# A helical minibinder against a DUF1488 domain

The target was a DUF1488 domain-containing protein from Betaproteobacteria, and the sequence used may represent one domain of it. Its site consisted mainly of strands and loops, with small and nonpolar side chains bordered by polar and charged ones.

Target sequence: MQIIFPKQSAIDPDTMGVAFPVEVDGVRRRVLISTEALEDHFGGDHNPDKKSVFEANRHIIEAKARQIIESGAQGDVLLRTAMF

Starting binder, 94 residues: SEEEEAVRRLRALSARQVHIGAVRYLRENDPALLELYLDAAASAKARTEREAAAGSGLTEEEITEKYKSKLIMFVRLNLSVEEQFEVARIGRQN

Co-folded model of the target and the binder:
């Protein structure tokens, strides 16, 4: 299983969290991390720029997403505060 | 303010015009962000279709307006004010 994370990210208007891409065996999927997770675990409660909070911690967040994908998750990957 | 004016121009468009403006702008200027926009747009559309199927009591127009609002919110949250004006300009032309 080949998992690649492109460098893009965006604020998701439904959740106000951060969306970023992942490619799994060449197939693009979306990962979403909640505002709560950013606030609870990455110092986001003191920074209104959630995209900057995400980018500063991207390697940790991507590692969690990889772990979940490797466990067999399909579709959009939802990273909630309890997972960290 | 410029921020308020940009949002007003986007809101004056139809949902279709907002979408065309966003897609064309991002295709030319930030294709990687275009992909994230398309994800958000598809998710917003699927959500409004689920609400319509559930018999929520919303009119077709209210559903379309919720969808348009999500597209505008993506643009507002992820593009600069100058880019928002350009999205609006492109949308108006279409």

The binder met the site with its third and fourth helices. Helix 3 ran past the target's Gln8, Ser9, Ala10, Phe20 and Pro21 and reached Arg28 and Asp14, while helix 4 lay against Ala10, Ile11, Pro13, Asp14 and Met16. All complexes described here were modeled, and all binding outcomes were predicted from them, not measured. Each design was made from the best one so far, the incumbent, and compared with it. Swaps always refer to binder residues.

## Design 1: N78Q

The N78Q swap was predicted to loosen the binder's hold considerably. In the incumbent, Asn78 on helix 4 rested against the target's Ala10 and Ile11 and made a hydrogen bond to the Ile11 backbone. Glutamine offers the same amide one carbon farther out, yet the variant could not be placed reliably on the target. A backbone partner has little freedom to move, so the extra length may have spoiled the bond. The starting design remained the incumbent.

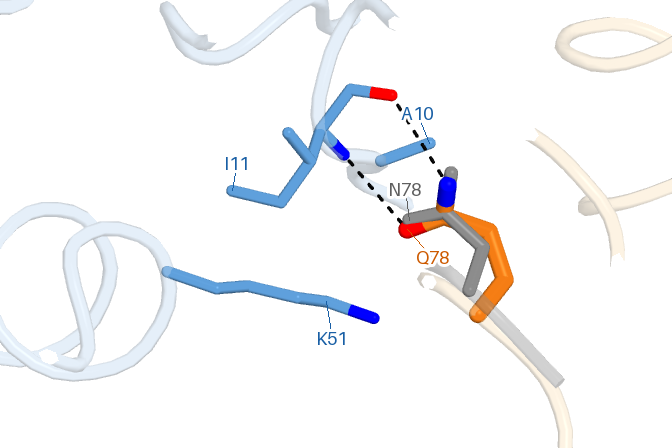
N78Q beside the target's Ala10, Ile11 and Lys51, with the old side chain in gray, the new one in orange and target residues in blue. Here and below, any dashes link polar atoms that lie close in one sampled model; the text goes by what most predictions agree on, which may be fewer bonds.

## Design 2: E35V/L36F

With E35V/L36F, the expected result was a loss of binding. Both positions lay on helix 3. Val35 still touched the target's Arg28, though without glutamate's complementary charge. Phe36 kept the leucine's contacts with Gln8, Ser9, Ala10, Phe20 and Pro21 and added Ala19. Elsewhere, the binder's Ala40 met Pro13 and its Lys70 stopped packing against Asp14. The loss could not be assigned to either swap, and neither was kept.

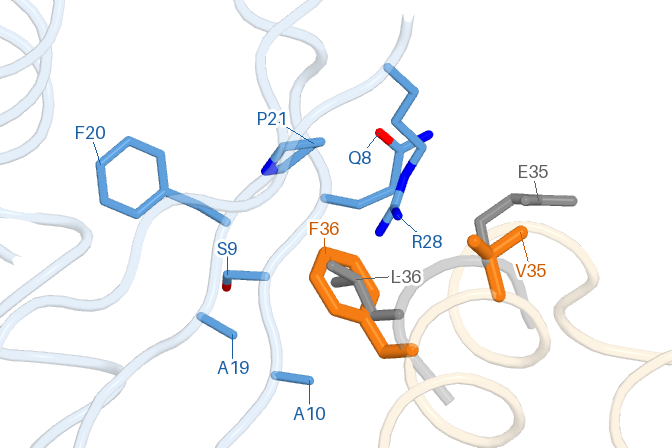
E35V/L36F with the target's Gln8, Ser9, Ala10, Ala19, Phe20, Pro21 and Arg28.

## Design 3: M73L/N78R

M73L/N78R made the modeled binder far worse at engaging its target. Met73 on helix 4 had leaned on the target's Pro13, and Asn78 had supplied the bond to the Ile11 backbone. No dependable arrangement of the new complex emerged. A long, charged arginine was plausibly a poor substitute for a short amide, consistent with design 1, but the leucine's share was unknown. The pair was discarded.

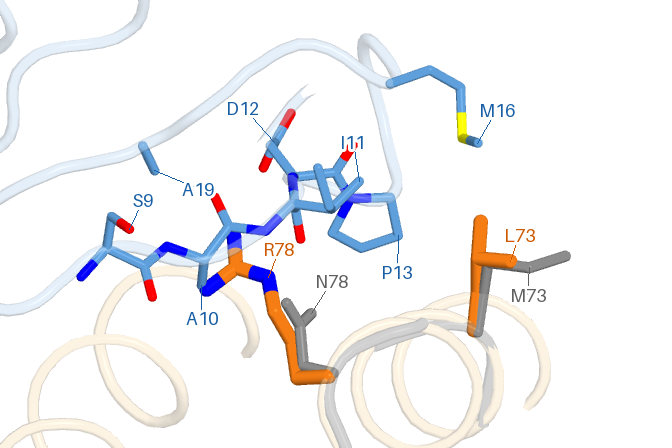
M73L/N78R laid onto the earlier design's pose, near the target's Ala10, Ile11, Pro13 and Met16.

## Design 4: D39E

When D39E was introduced into the incumbent, predicted binding improved. Asp39 on helix 3 had formed a salt bridge with the target's Arg28 and brushed against Arg30. Glu39 kept the bridge and gave up the Arg30 contact. Since no new partner appeared, the longer side chain may simply have met Arg28 at a more comfortable distance or angle. This design became the incumbent.

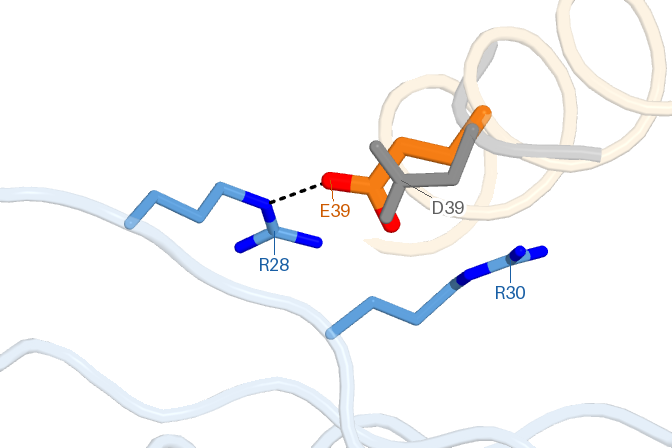
D39E with the target's Arg28 and Arg30.

## Design 5: A40W

The A40W swap tightened the computed hold on the target. Ala40 on helix 3 had only grazed the target's Pro13 and Arg30, whereas tryptophan settled against Pro13 and Asp14. Aromatic rings pair well with proline, and the indole probably covered surface that a methyl group had left open. The binder also gained hydrogen bonds to Gln8 from the Ala32 backbone and from Glu35, while its Lys70 lost a salt bridge with Asp14. Trp40 joined Glu39 in the new incumbent.

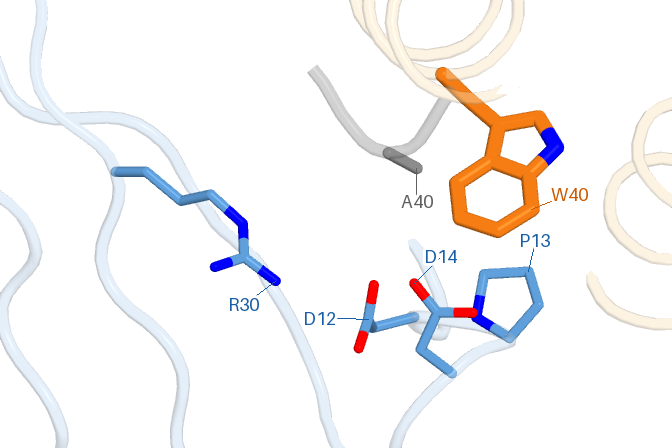
A40W with the target's Asp12, Pro13, Asp14 and Arg30.

## Design 6: E39D

Returning to aspartate through E39D brought a large predicted loss of binding. Asp39 still bridged to the target's Arg28, but the binder's Glu35 lost both its own salt bridge with Arg28 and its hydrogen bond to Gln8. The shorter acid may have drawn the arginine or the helix into a position that suited its neighbor less well. The preference seen in design 4 thus persisted alongside Trp40, and Glu39 stayed.

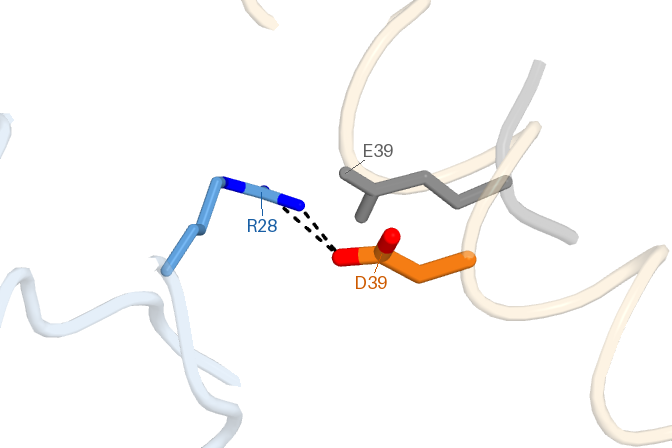
E39D with the target's Arg28.

## Design 7: F74I

F74I left the binder much less able to bind, according to the model. Phe74 on helix 4 had lain against the target's Ala10 and Pro13. The variant adopted a different pose, in which Ile74 touched Asp14 and Thr15 instead. Although both side chains are hydrophobic, a compact, branched one cannot reproduce a broad, flat ring, and that ring may have helped fix the binder's orientation. Phe74 was retained.

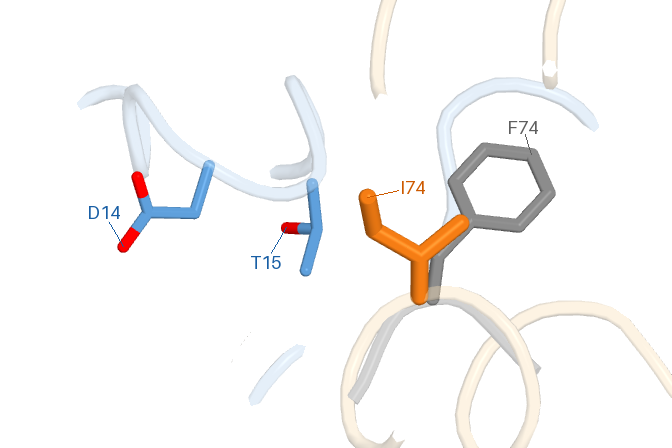
F74I with the target's Asp14 and Thr15, the old binder laid onto the new pose.

## Design 8: R47I

Once R47I entered the incumbent, predicted binding declined steeply. Arg47 on helix 3 had made a salt bridge with the target's Asp14, which the short, uncharged isoleucine scarcely reached. The binder's Lys70 resumed its bridge to Asp14, and the Ala32 backbone lost its bond to Gln8. The lysine apparently could not make up for the arginine, and the swap was dropped.

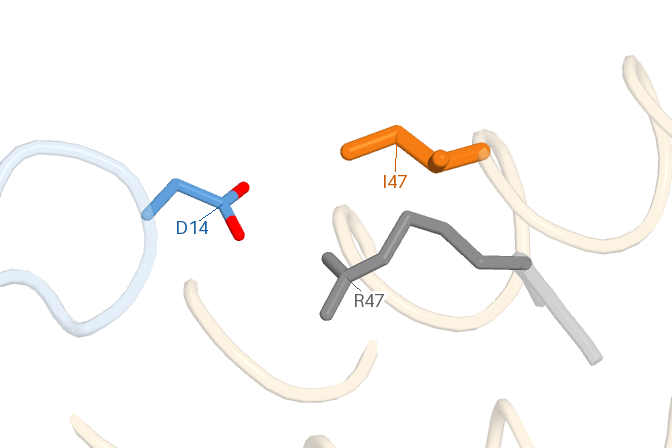
R47I with the target's Asp14.

## Design 9: R47Y

The R47Y swap gave a looser predicted hold. Tyr47 made no lasting contact with the target, so the arginine's bridge to Asp14 was again forfeited. As before, the binder's Lys70 paired with Asp14 and its Ala32 backbone let go of Gln8. Both replacements suggested that this position benefited from a long, positive side chain, though the contacts did not explain why tyrosine cost less than isoleucine. Arg47 stayed.

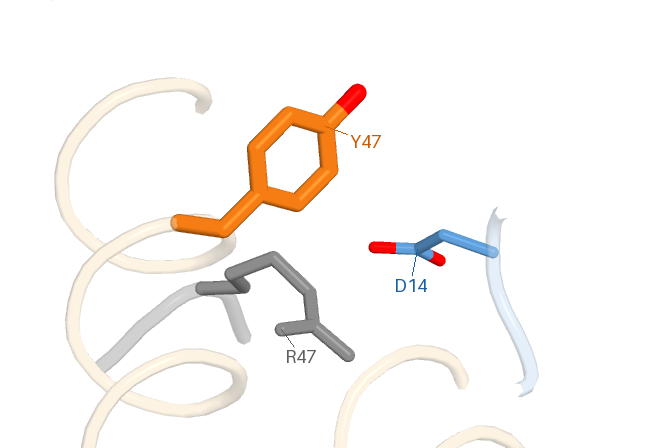
R47Y with the target's Asp14.

## Design 10: A32D/L36M

Taking on A32D/L36M gave the binder a predicted improvement in binding. Ala32 on helix 3 had bonded to the target's Gln8 through its backbone. Asp32 nestled against Lys7 and Gln8, forming a salt bridge with the former and a hydrogen bond with the latter. Flexible Met36 preserved the leucine's contacts with Gln8, Ser9 and Ala10 and extended to Ala19, while the binder's Glu35 also came to rest on Gln8. Better polar pairing, a better nonpolar fit or both could have been responsible. The two swaps passed together into the new incumbent.

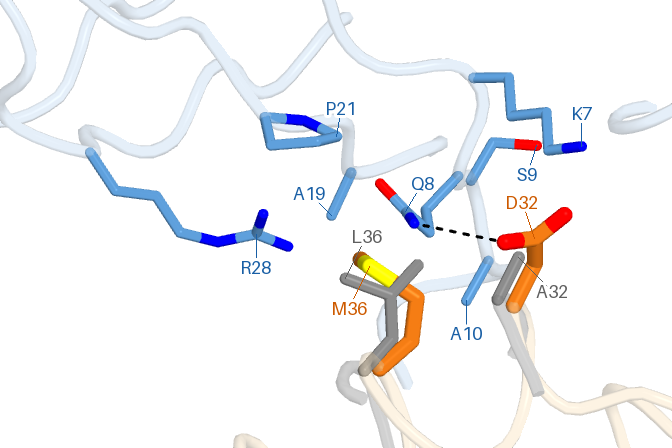
A32D/L36M with the target's Lys7, Gln8, Ser9, Ala10 and Ala19 among the residues drawn.

## Design 11: L33Y

L33Y made the design a far poorer binder in the prediction. Leu33 on helix 3 had only skimmed the target's Ser9, Ala10 and Lys51. Tyrosine pressed against Gln8 and made hydrogen bonds to the Ser9 backbone and Lys51, and the binder's Lys70 bridged to Asp14. However, Asp32 and Glu35 both lost their bonds to Gln8, and Glu35 no longer rested on it. The ring may have crowded this part of the interface at a cost its new bonds could not repay. Leu33 was kept.

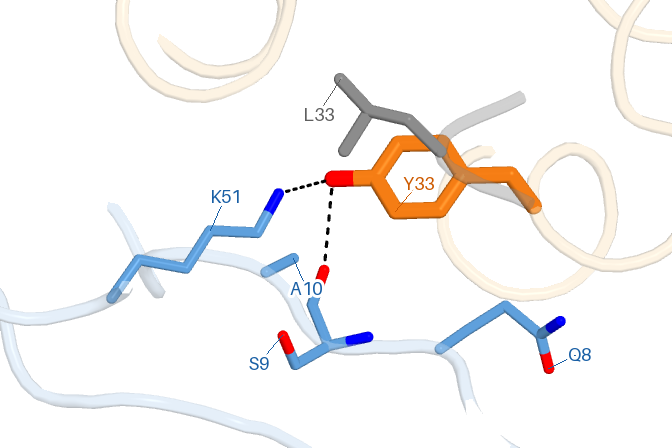
L33Y with the target's Gln8, Ser9, Ala10 and Lys51.

## Design 12: E35Y

When the incumbent received E35Y, computed binding fell sharply. Glu35 had lain between the target's Gln8 and Arg28, hydrogen bonding to one and forming a salt bridge with the other. With tyrosine there, the model found no trustworthy placement for the binder. Lost charge, added bulk or both may have been to blame, and the incumbent stood.

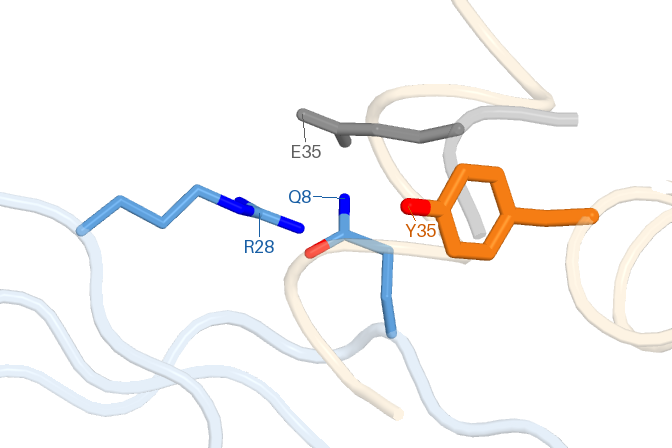
E35Y laid onto the earlier design's pose, with the target's Gln8 and Arg28.

## Design 13: L33F/M36F

The L33F/M36F pair was predicted to weaken the hold greatly. Phe33 met the target's Ala10, while Phe36 gained Phe20 and Pro21 but lost Ser9. The binder's Asp32 came away from Gln8, and Glu35 lost its bond to that residue. Glu39 added packing against Arg28 and Lys70 bridged to Asp14, but the binder's Arg47 came close to the like-charged Arg30 of the target. The rings may have shifted helix 3 unfavorably, although their separate effects were unresolved. Neither was carried forward.

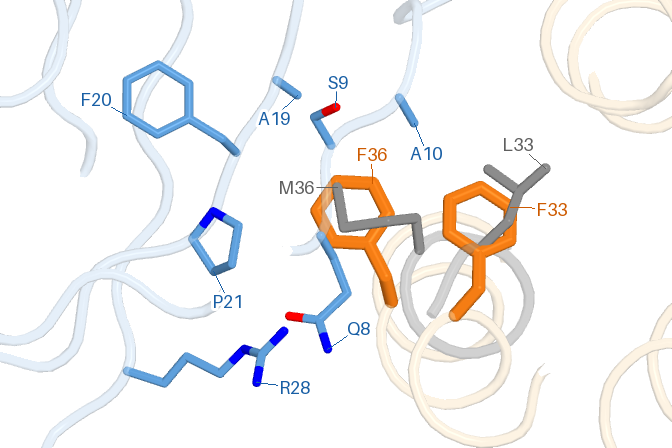
L33F/M36F with the target's Gln8, Ser9, Ala10, Ala19, Phe20, Pro21 and Arg28.

## Design 14: E35W/N78D

For a binder carrying E35W/N78D, the expected result was a severe loss of binding. The modeled complex was too uncertain for new contacts to be read. Tryptophan replaced the acid that had engaged the target's Gln8 and Arg28. Aspartate matched Asn78 in size, but it added a charge and could not donate a hydrogen bond as the amide might have done to the Ile11 backbone. Either swap could have caused the loss, and both were set aside.

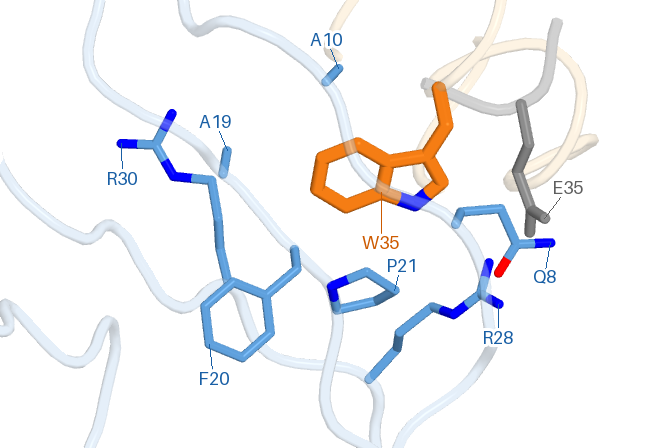
E35W with the target's Gln8, Phe20, Pro21 and Arg28 among the residues drawn.

## Design 15: L58V/N94Q

L58V/N94Q made little difference to predicted binding. Both positions lay in loop regions of the binder, the second at its C-terminus, and neither had a persistent contact with the target before or after. Conservative swaps away from the interface presumably had little to act on. The incumbent was unchanged.

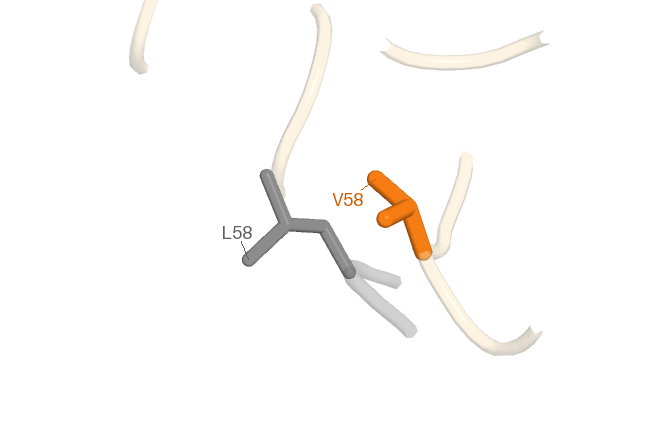
L58V, with no target residue close enough to be drawn.

## Design 16: D32N

With D32N in place, predicted binding held steady. Asn32 preserved the packing and hydrogen bond with the target's Gln8 but gave up Lys7, including the salt bridge. The binder's Glu35 also stopped packing against Arg28. The Lys7 bridge therefore seemed dispensable, and a neutral polar group appeared to serve about as well. With no clear gain, Asp32 remained.

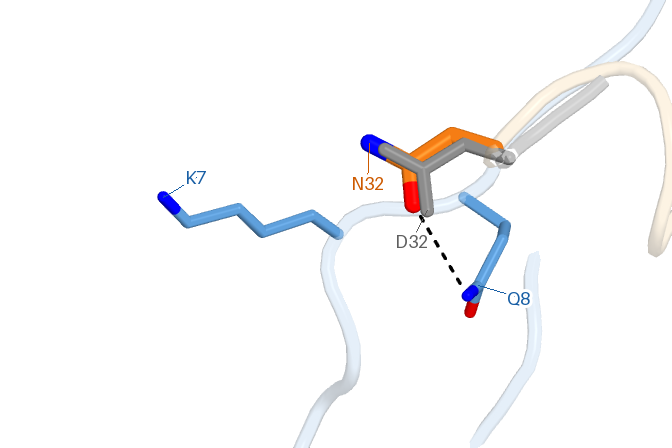
D32N with the target's Lys7 and Gln8.

## Design 17: E35D

The E35D swap left the modeled hold neither appreciably tighter nor looser. Asp35 maintained the salt bridge with the target's Arg28 but lost the packing against it and all contact with Gln8. A modest-sized acid thus appeared sufficient here, and the bond from position 35 to Gln8 was unlikely to explain the large losses in other designs by itself. Glu35 stayed in the incumbent.

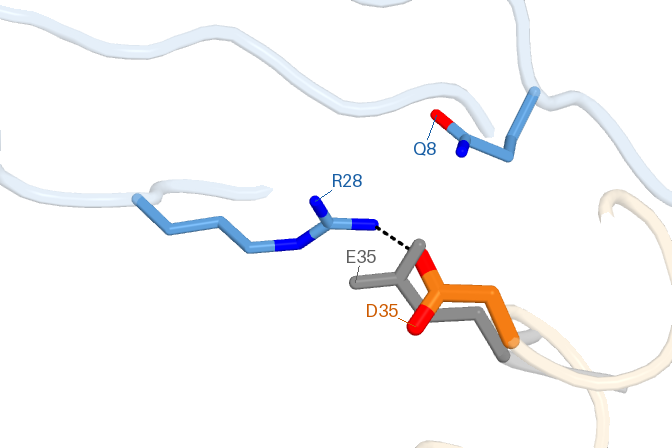
E35D with the target's Gln8 and Arg28.

## Design 18: M36I

Adopting M36I led to a large loss of predicted binding. Ile36 touched the target's Gln8, Ser9 and Ala10 but, unlike methionine, missed Ala19. The binder's Asp32 lost its bond to Gln8, and Glu35 no longer rested against Gln8 or Arg28. Leucine had also lacked the Ala19 contact just before design 10, so reach was probably not the whole explanation. Isoleucine branches next to the backbone and may have seated the helix awkwardly. Met36 was retained.

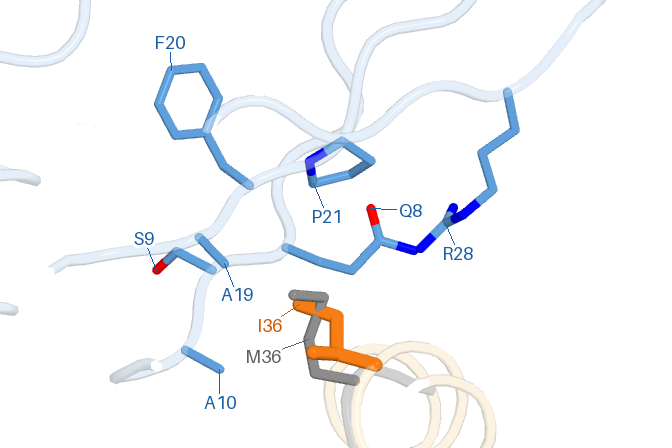
M36I with the target's Gln8, Ser9, Ala10, Ala19 and Arg28 among the residues drawn.

## Design 19: E39L

E39L made the binder much worse in the computed comparison. Leucine could not sustain the salt bridge with the target's Arg28 and lay against Arg30 instead. The binder's Met36 gained contacts with Phe20 and Pro21, while Glu35 lost its bond to Gln8. Taken with the aspartate designs, this suggested that position 39 needed both negative charge and reach. The swap was not kept.

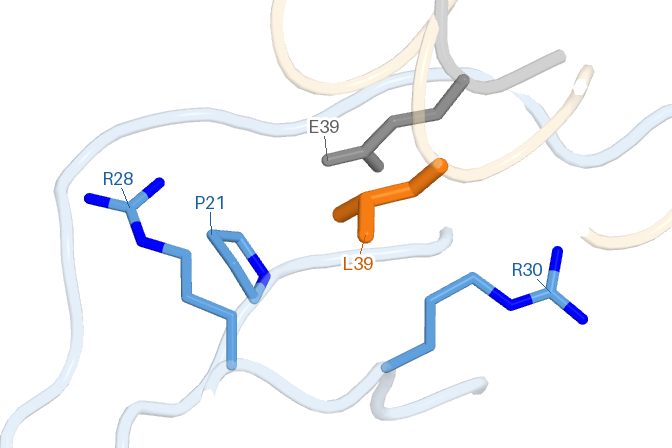
E39L with the target's Pro21, Arg28 and Arg30.

## The resulting binder

The best binder overall was design 10, which carried A32D/L36M/D39E/A40W relative to the start, all on helix 3. Its interface was modeled with confidence, and it was predicted to bind far better than the starting design.

Final sequence: SEEEEAVRRLRALSARQVHIGAVRYLRENDPDLLEMYLEWAASAKARTEREAAAGSGLTEEEITEKYKSKLIMFVRLNLSVEEQFEVARIGRQN

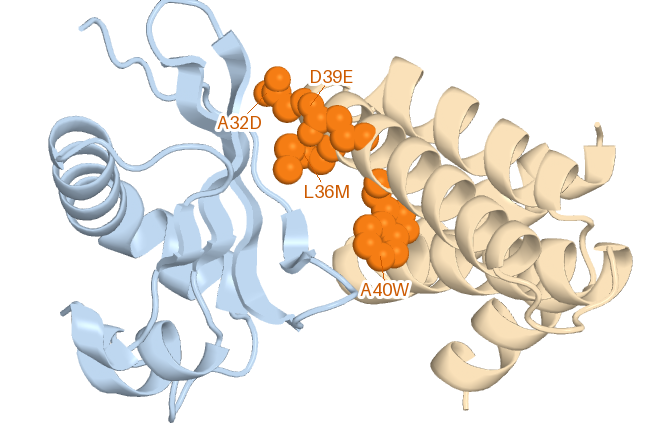
The whole final complex, with the target in pale blue, the binder in pale orange and the side chains that differ from the start as orange spheres.

## What the target favored

The predictions favored a nonpolar center flanked by well-placed charges. On helix 3, they preferred glutamate at 39 and accepted either acid at 35, both facing the target's Arg28, with arginine at 47 facing Asp14. Tryptophan at 40 suited the surface of Pro13 and Asp14. Methionine at 36 fitted over Gln8, Ser9, Ala10 and Ala19, although its benefit was never separated from that of the swap at 32, where aspartate or asparagine could bond to Gln8.

On helix 4, the models favored keeping Phe74 against the target's Ala10 and Pro13, and Asn78 at the Ile11 backbone. The binder's Met73 and Leu77 completed the contact around Pro13, but neither was tested alone.

The predictions argued against a shorter or uncharged residue at 39, loss of the positive charge at 47, isoleucine at 36 or 74, and replacement of Asn78. Every design with an aromatic ring at 33, 35 or 36 also fared worse, though only the tyrosines at 33 and 35 were isolated. Added bulk improved predicted binding over Pro13, where there appeared to be room, while near Gln8 it tended to disrupt neighboring contacts.